Client: My target is archemetzincin from a Deltaproteobacteria bacterium: MIVHLLPFGEVEGGLLLHLAEELPKVVEVSVKIEVPLLFPRDSYHRWRKQYLADPFLEVLPQGGVGIRYVGLVDEDLYVPGLNFVFGVADPDRGRAIVALARLRQDFYGLEPDKELFYERSLKEVVHELGHTWGLPHCPDPRCIMHFSNSLYDTDRKGTQFCERCRQKLAHFL

The starting nanobody is: QVQLQESGGGLVQAGGSLRLSCAVSGIIIEIVPMYWYRQAPGKQRELVAIIIYNGKTNYADSAKGRFTISRDNTKNTVYLQMDNLKPEDTAVYYCNAEWSQRDYWGQGTQVTVSS

A model of the two together, with the target as the first chain:
Amino acid sequence: MIVHLLPFGEVEGGLLLHLAEELPKVVEVSVKIEVPLLFPRDSYHRWRKQYLADPFLEVLPQGGVGIRYVGLVDEDLYVPGLNFVFGVADPDRGRAIVALARLRQDFYGLEPDKELFYERSLKEVVHELGHTWGLPHCPDPRCIMHFSNSLYDTDRKGTQFCERCRQKLAHFL
Amino acid sequence: QVQLQESGGGLVQAGGSLRLSCAVSGIIIEIVPMYWYRQAPGKQRELVAIIIYNGKTNYADSAKGRFTISRDNTKNTVYLQMDNLKPEDTAVYYCNAEWSQRDYWGQGTQVTVSS
């Protein structure tokens, strides 16, 4: 299983290296960091001051057997009907995106915390990959597949799949 | 059902103080980001203050040193203490919560600062 990390525009190189180092420790994958992609045209909503998520997904290559694509967007994303998303998975095409902006303390005007940002980003990437492998949300608040209603949930849960979710992953990894 | 209800607005002379309250039901305010926004006539809504789940706060430049956001987790209520009020603070003040990828807004409370 190869996970391709595709940064959109400027994504902190330290984060990319952290993800490449830590993902193999959580799941049995190898990681490739790709060259940055351009932002899709007409994705910005001026009044929301947010980017629509779907155009970012559509730019990604389609995954397949042994291949997943994860786009990283250091902007605030939304989908119709929601105020924001931390990420969006396209399970049928083996791809996902992660919205990094809200994972930063400075998004809220607080002192930056690089370690927390990296930890949150890792959790969100693993969560979206879990969706690309067919996992639904998990009711266990300690499982990485638990739905985050806020960053409290993200910070509370671990980076690991629970035993139930791990058993469902056996045929993909 | 999530509900936010502001109170404590009114008319005050410049240099005075007001304390706004936002009573919240349907979510636990301790574990979500809570905001105060304001909107003056003919202007865009602007952020005033935020408090997050670990109690850290931030303020817009126009509010720093004069306004204080706080919460009482036992009453599930958020406060905005506004001191040294100025005519330019005249606005409708809104409480906001972000929960489960949605925004919840109160009805707003009018603050009017006369010179």

How does it sit?

Consultant: Every structure and binding effect here is computed, not measured. Numbering runs sequentially along each chain, not by an antibody scheme. In CDR1, Ile31 meets the target's Ser150 and Tyr152. CDR2 lies along target Tyr108, Gly109 and Leu110, while its Tyr53 reaches target Tyr152 and Asp155. In CDR3, Ser100 and Gln101 pair backbones with target Asn149 and Asn83, respectively, and Glu98 forms a salt bridge with target Arg102. The binder has an Arg102 too.

Client: Binder Ile52 rests on target Leu110, and binder Asp103 touches and hydrogen-bonds to target Asn83. Is the I52M, D103A mutant better, worse or the same?

Consultant: Far better in the prediction, so it becomes the baseline for further edits. Met52 spans target Tyr108 and Leu110. Ala103 still touches Asn83, which now hydrogen-bonds to binder Glu98, while binder Gln101 loses target Phe84. Methionine's longer reach or the removal of a charge may help; the edits can't be separated.

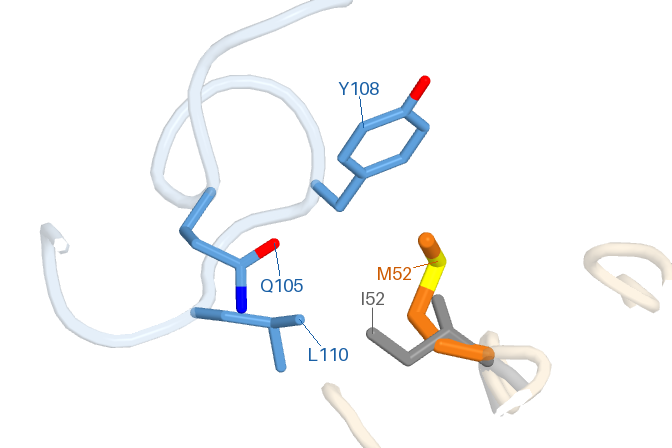
I52M beside target Gln105, Tyr108 and Leu110, with the old side chain gray, the new one orange and target residues blue. The close-ups each come from a single predicted structure, whose polar contacts are dashed; the text counts only contacts that most of the models share.

Client: Binder Ile31 leans on target Tyr152, its backbone hydrogen-bonding to Ser150. Does I31L reduce affinity?

Consultant: No, predicted affinity seems steady, and the baseline stands. Leucine keeps both contacts, suggesting that the exact branching matters little.

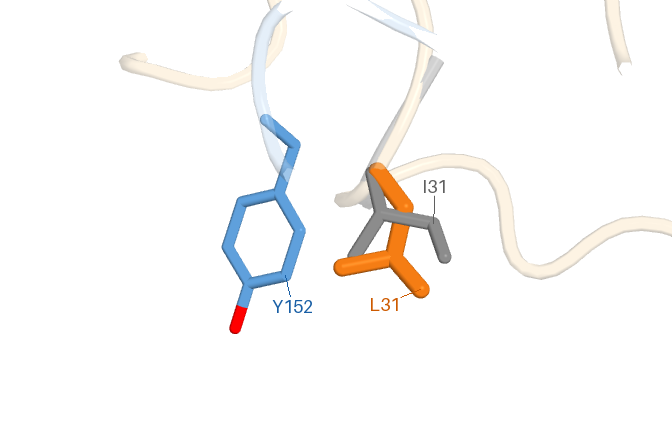
I31L beside target Tyr152.

Client: Binder Val32 grazes target Ser150, and binder Asn58 lies against target Gly109. What verdict would you give V32Y with N58W?

Consultant: Unfavourable; predicted binding falls sharply. No reliable bound arrangement emerges, so there are no new contacts to read. Either large ring might crowd the interface.

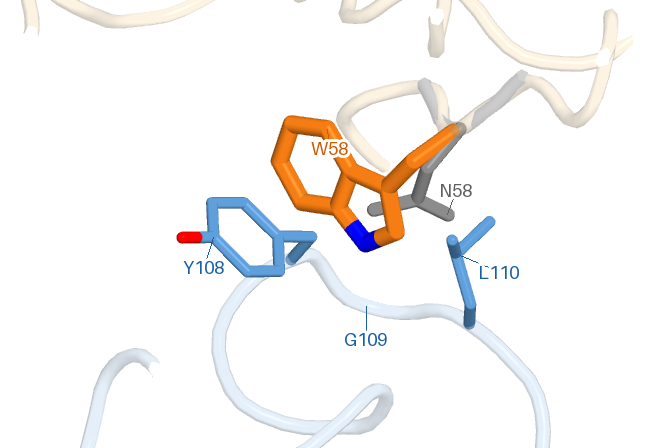
N58W overlaid on the earlier design's pose, near target Tyr108, Gly109 and Leu110.

Client: Binder Tyr53 contacts target Tyr152 and Asp155, hydrogen-bonding to the latter. Binder Arg102 bonds to target Gly81's backbone and rests on Leu82. Does the Y53R, R102A mutant hold on more tightly?

Consultant: Seemingly not; its modelled grip loosens greatly, and it can't be placed with confidence. Arginine might look a natural partner for Asp155, but the edits remove an aromatic ring and a long hydrogen-bond donor, and either loss could matter.

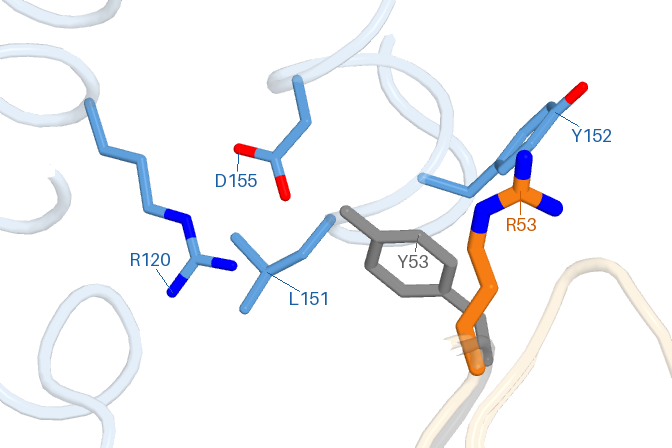
Y53R overlaid on the earlier design's pose, near target Arg120, Leu151, Tyr152 and Asp155.

Client: Binder Thr57 brushes target Leu110, beside the contact of binder Asn58 with target Gly109. Do T57P and N58Y render the binder less effective?

Consultant: Yes, it is predicted to be less effective. Both positions keep their contacts, but binder Lys56 loses Leu110, and binder Tyr53 trades packing against target Asp155 for a hydrogen bond to target Arg120. Proline's rigidity or tyrosine's bulk may shift CDR2.

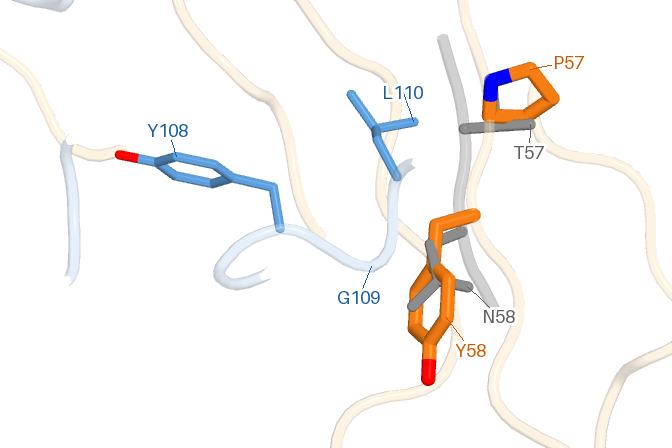
N58Y and T57P beside target Tyr108, Gly109 and Leu110.

Client: Binder Ile50 sits against target Tyr108, and binder Tyr53 against target Tyr152 and Asp155. Do I50E and Y53R compromise recognition?

Consultant: Yes, computed recognition is badly compromised, with no dependable pose. Putting charges where uncharged side chains pack probably costs too much in lost hydration, though neither edit is isolated.

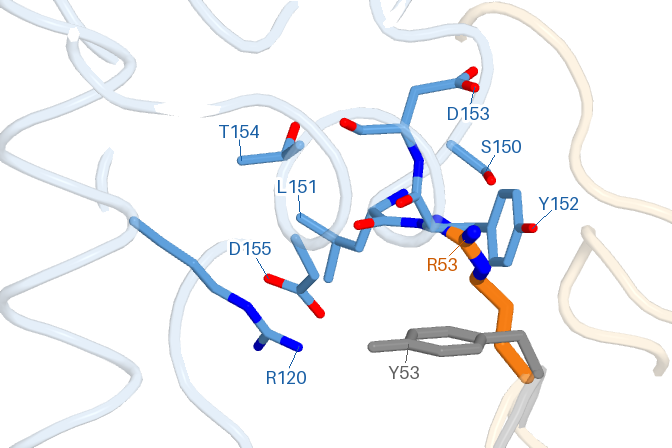
Y53R superimposed on the earlier design's pose, among target residues including Arg120, Tyr152 and Asp155.

Client: Binder Lys56 lies on target Leu110. Binder Ser100 nestles against target Asn149, with backbone and side-chain hydrogen bonds. How does K56F with S100D compare with the baseline?

Consultant: Far worse, by prediction. Phe56 still meets Leu110, but Asp100 keeps only the backbone bond. That points toward a poorer fit for aspartate, without clearing phenylalanine.

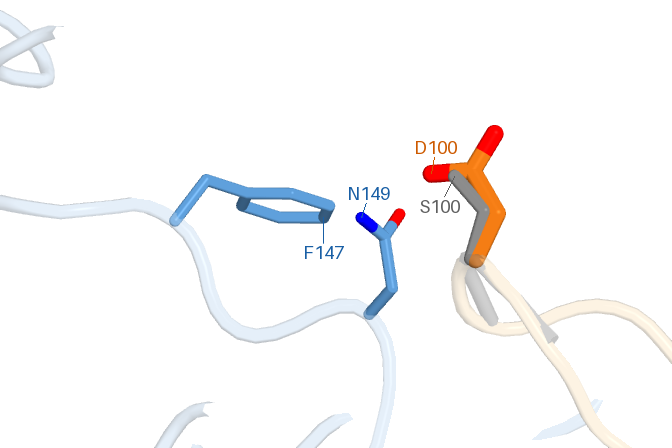
S100D beside target Phe147 and Asn149.

Client: Back at binder Ile31, which contacts target Ser150 and Tyr152, does I31T reduce affinity?

Consultant: No, predicted affinity increases, and this mutant becomes the baseline. Thr31 makes the same contacts, so they don't explain the gain. Perhaps a smaller, more polar side chain suits this spot better than isoleucine or leucine.

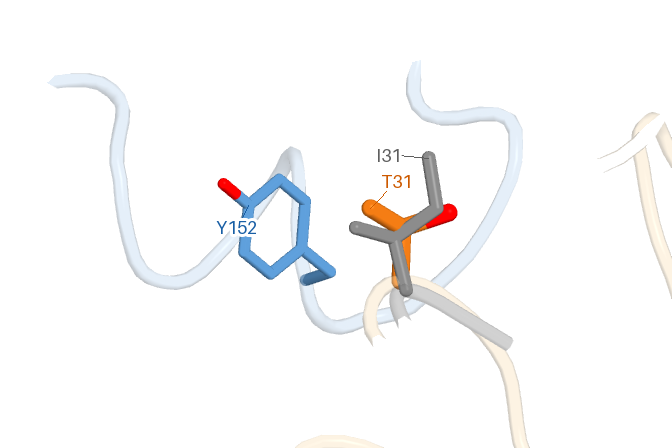
I31T beside target Tyr152.

Client: Binder Met52 covers target Tyr108 and Leu110. Binder Gln101 fits against target Leu82 and Phe147 and pairs backbones with Asn83. What is your verdict on M52L with Q101I?

Consultant: Unfavourable; expected binding drops steeply, and the placement is uncertain. Leucine may lack methionine's reach, or isoleucine, branched close to the backbone, may not fit glutamine's space.

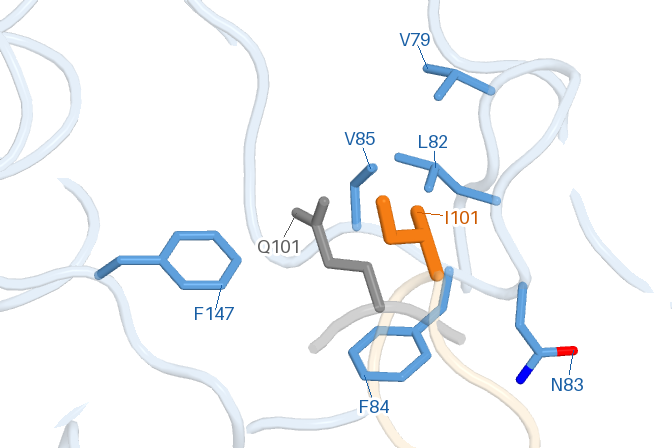
Q101I overlaid on the earlier design's pose, among target residues including Leu82, Asn83, Phe84 and Phe147.

Client: Binder Val32 just reaches target Ser150, and binder Asn58 meets target Gly109. Does the V32A, N58R mutant grip more tightly?

Consultant: Seemingly not; its predicted grip loosens. Ala32 still grazes Ser150, and Arg58 keeps the Gly109 contact while adding a hydrogen bond to its backbone. The contacts don't account for the decline; valine might help support its own loop.

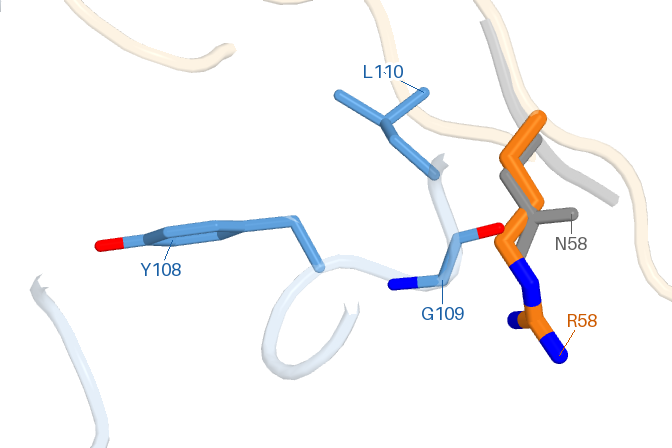
N58R beside target Tyr108, Gly109 and Leu110.

Client: Binder Ser100 holds target Asn149, and binder Arg102 holds target Gly81 and Leu82. Do S100Q and R102Q make the binder less effective?

Consultant: Yes, less effective as modelled. Yet those contacts survive, Gln100 adds target Phe147, and binder Gln101 regains target Phe84. The contacts leave this unexplained, although losing arginine's charge or confining a longer side chain at 100 could carry a cost.

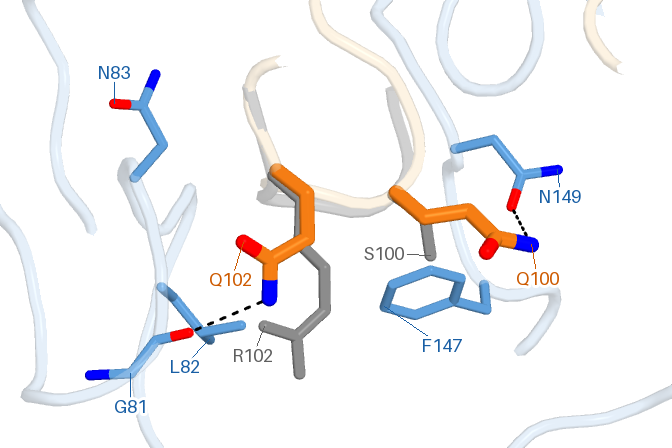
S100Q and R102Q beside target Gly81, Leu82, Asn83, Phe147 and Asn149.

Client: With binder Tyr53 on target Tyr152 and Asp155, and binder Arg102 on target Gly81 and Leu82, do Y53R and R102K compromise recognition?

Consultant: Yes, severely in the prediction. No trustworthy pose appears, although lysine preserves the charge at 102. Every mutant carrying Y53R fares this way, which casts suspicion on that edit, but it never appears alone.

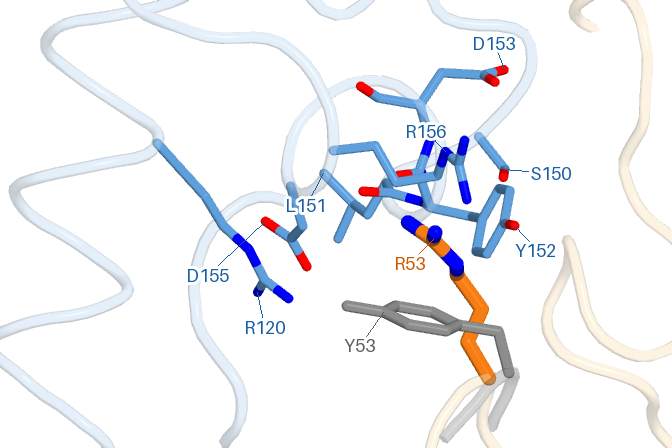
Y53R laid onto the earlier design's pose, near target residues including Tyr152, Asp155 and Arg156.

Client: Binder Tyr35 skims target Tyr108, and binder Asn58 rests on target Gly109. Is Y35W with N58D better, worse or the same?

Consultant: Far worse, as computed. Trp35 presses against Tyr108, and binder Ala103's backbone bonds to target Asn83, but Asp58 scarcely reaches Gly109. Binder Lys56 and Arg102 lose their packing against target Leu110 and Leu82, respectively, and binder Glu98 loses its bond to Asn83. The extra bulk or charge may unseat the wider interface.

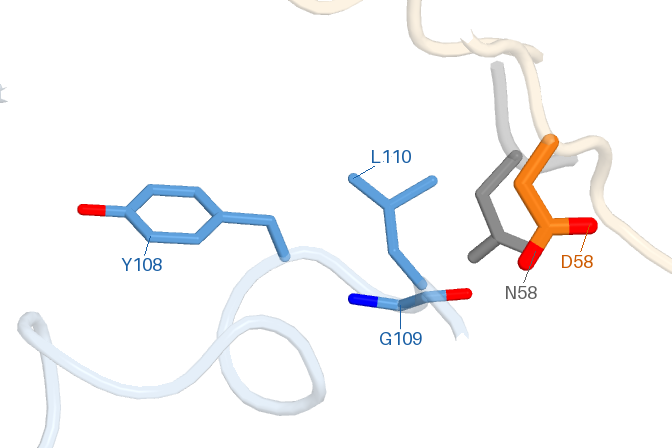
N58D beside target Tyr108, Gly109 and Leu110.

Client: Binder Thr31 contacts target Ser150 and Tyr152, while binder Tyr35 brushes target Tyr108. Do T31I and Y35F reduce affinity?

Consultant: Yes, predicted affinity decreases. Ile31 keeps its contacts, Phe35 has no consistent partner, and target Asn83 bonds to binder Ala103's backbone instead of binder Glu98. Undoing the earlier threonine gain probably contributes, so phenylalanine's share is unclear.

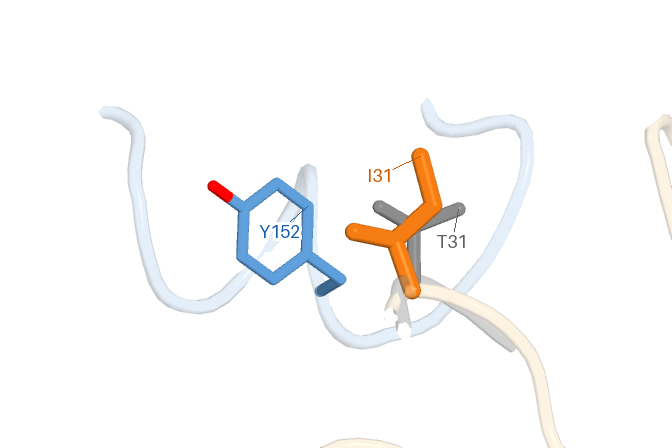
T31I beside target Tyr152.

Client: Binder Trp99 lies against target Asn149, and binder Tyr35 lightly touches target Tyr108. How would you judge Y35L with W99Y?

Consultant: Unfavourable; modelled binding goes down. Tyr99 retains Asn149, while Leu35 makes no lasting target contact. The smaller side chains may fill their spaces less well.

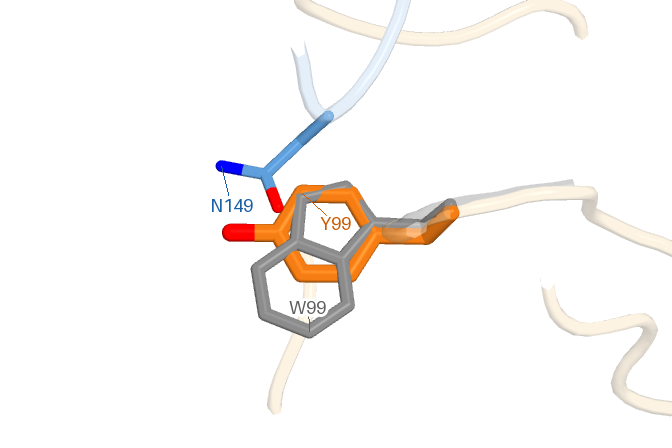
W99Y beside target Asn149.

Client: Binder Glu30 and Thr57 only graze target Tyr152 and Leu110, respectively. Does the E30A, T57I mutant hold on more tightly?

Consultant: Seemingly yes, by prediction, and it becomes the baseline. Both contacts stay marginal, offering no clear explanation. Removing a negative charge near the target's Asp155 region might help, as might a more hydrophobic neighbour for Leu110.

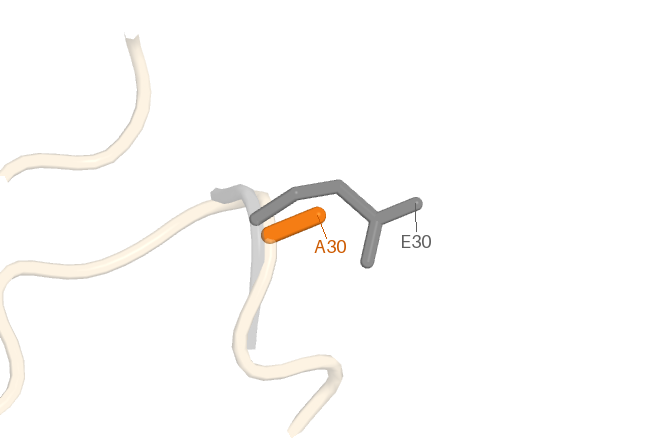
E30A, with no target residue close enough to be drawn.

Client: Binder Arg102 bonds to target Gly81's backbone and lies along Leu82. Does R102N render the binder less effective?

Consultant: Yes, far less effective in the prediction. Asn102 loses both contacts and merely brushes target Asn83. Asparagine is probably too short, since the longer glutamine keeps both.

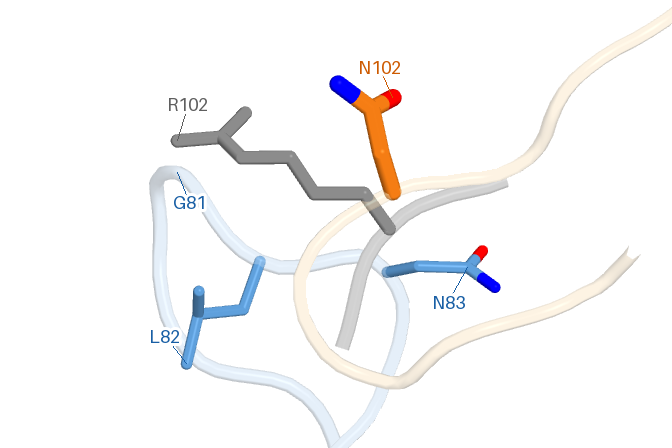
R102N beside target Gly81, Leu82 and Asn83.

Client: Which design comes out best overall?

Consultant: The one carrying E30A, I31T, I52M, T57I and D103A. It is predicted to bind far better than the start, with a confidently modelled interface. Its sequence is: QVQLQESGGGLVQAGGSLRLSCAVSGIIIATVPMYWYRQAPGKQRELVAIIMYNGKINYADSAKGRFTISRDNTKNTVYLQMDNLKPEDTAVYYCNAEWSQRAYWGQGTQVTVSS

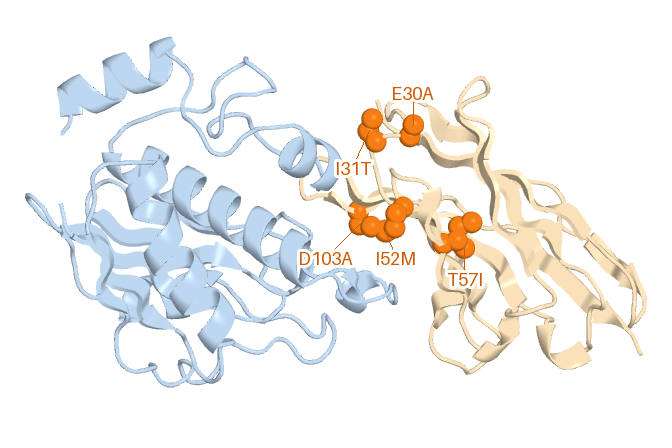
The whole final complex, with the target pale blue, the binder pale orange and side chains that differ from the start as orange spheres.

Client: What does this target want from a binder?

Consultant: The predictions favour hydrophobic cover for target Tyr108 and Leu110, from binder Ile50 and Met52 alongside Lys56, and an aromatic hydrogen-bonder, Tyr53, against target Tyr152 and Asp155. At binder position 31, small, polar threonine is preferred.

In CDR3, they favour keeping acidic Glu98 opposite target Arg102, bulky Trp99 and small, neutral Ser100 on target Asn149, and unbranched Gln101 against target Leu82 and Phe147. Binder position 102 appears to need arginine's reach to target Gly81. The binder's Ala30, Ile57 and Ala103 are favoured too, though, like Met52, only as parts of paired edits.

The clearest thing to avoid is shortening binder Arg102 to asparagine. Paired edits also argue, less firmly, against charges at binder positions 50, 53 and 100, and against replacing its Val32, Tyr35 or Asn58. Extra contacts alone don't ensure better predicted binding.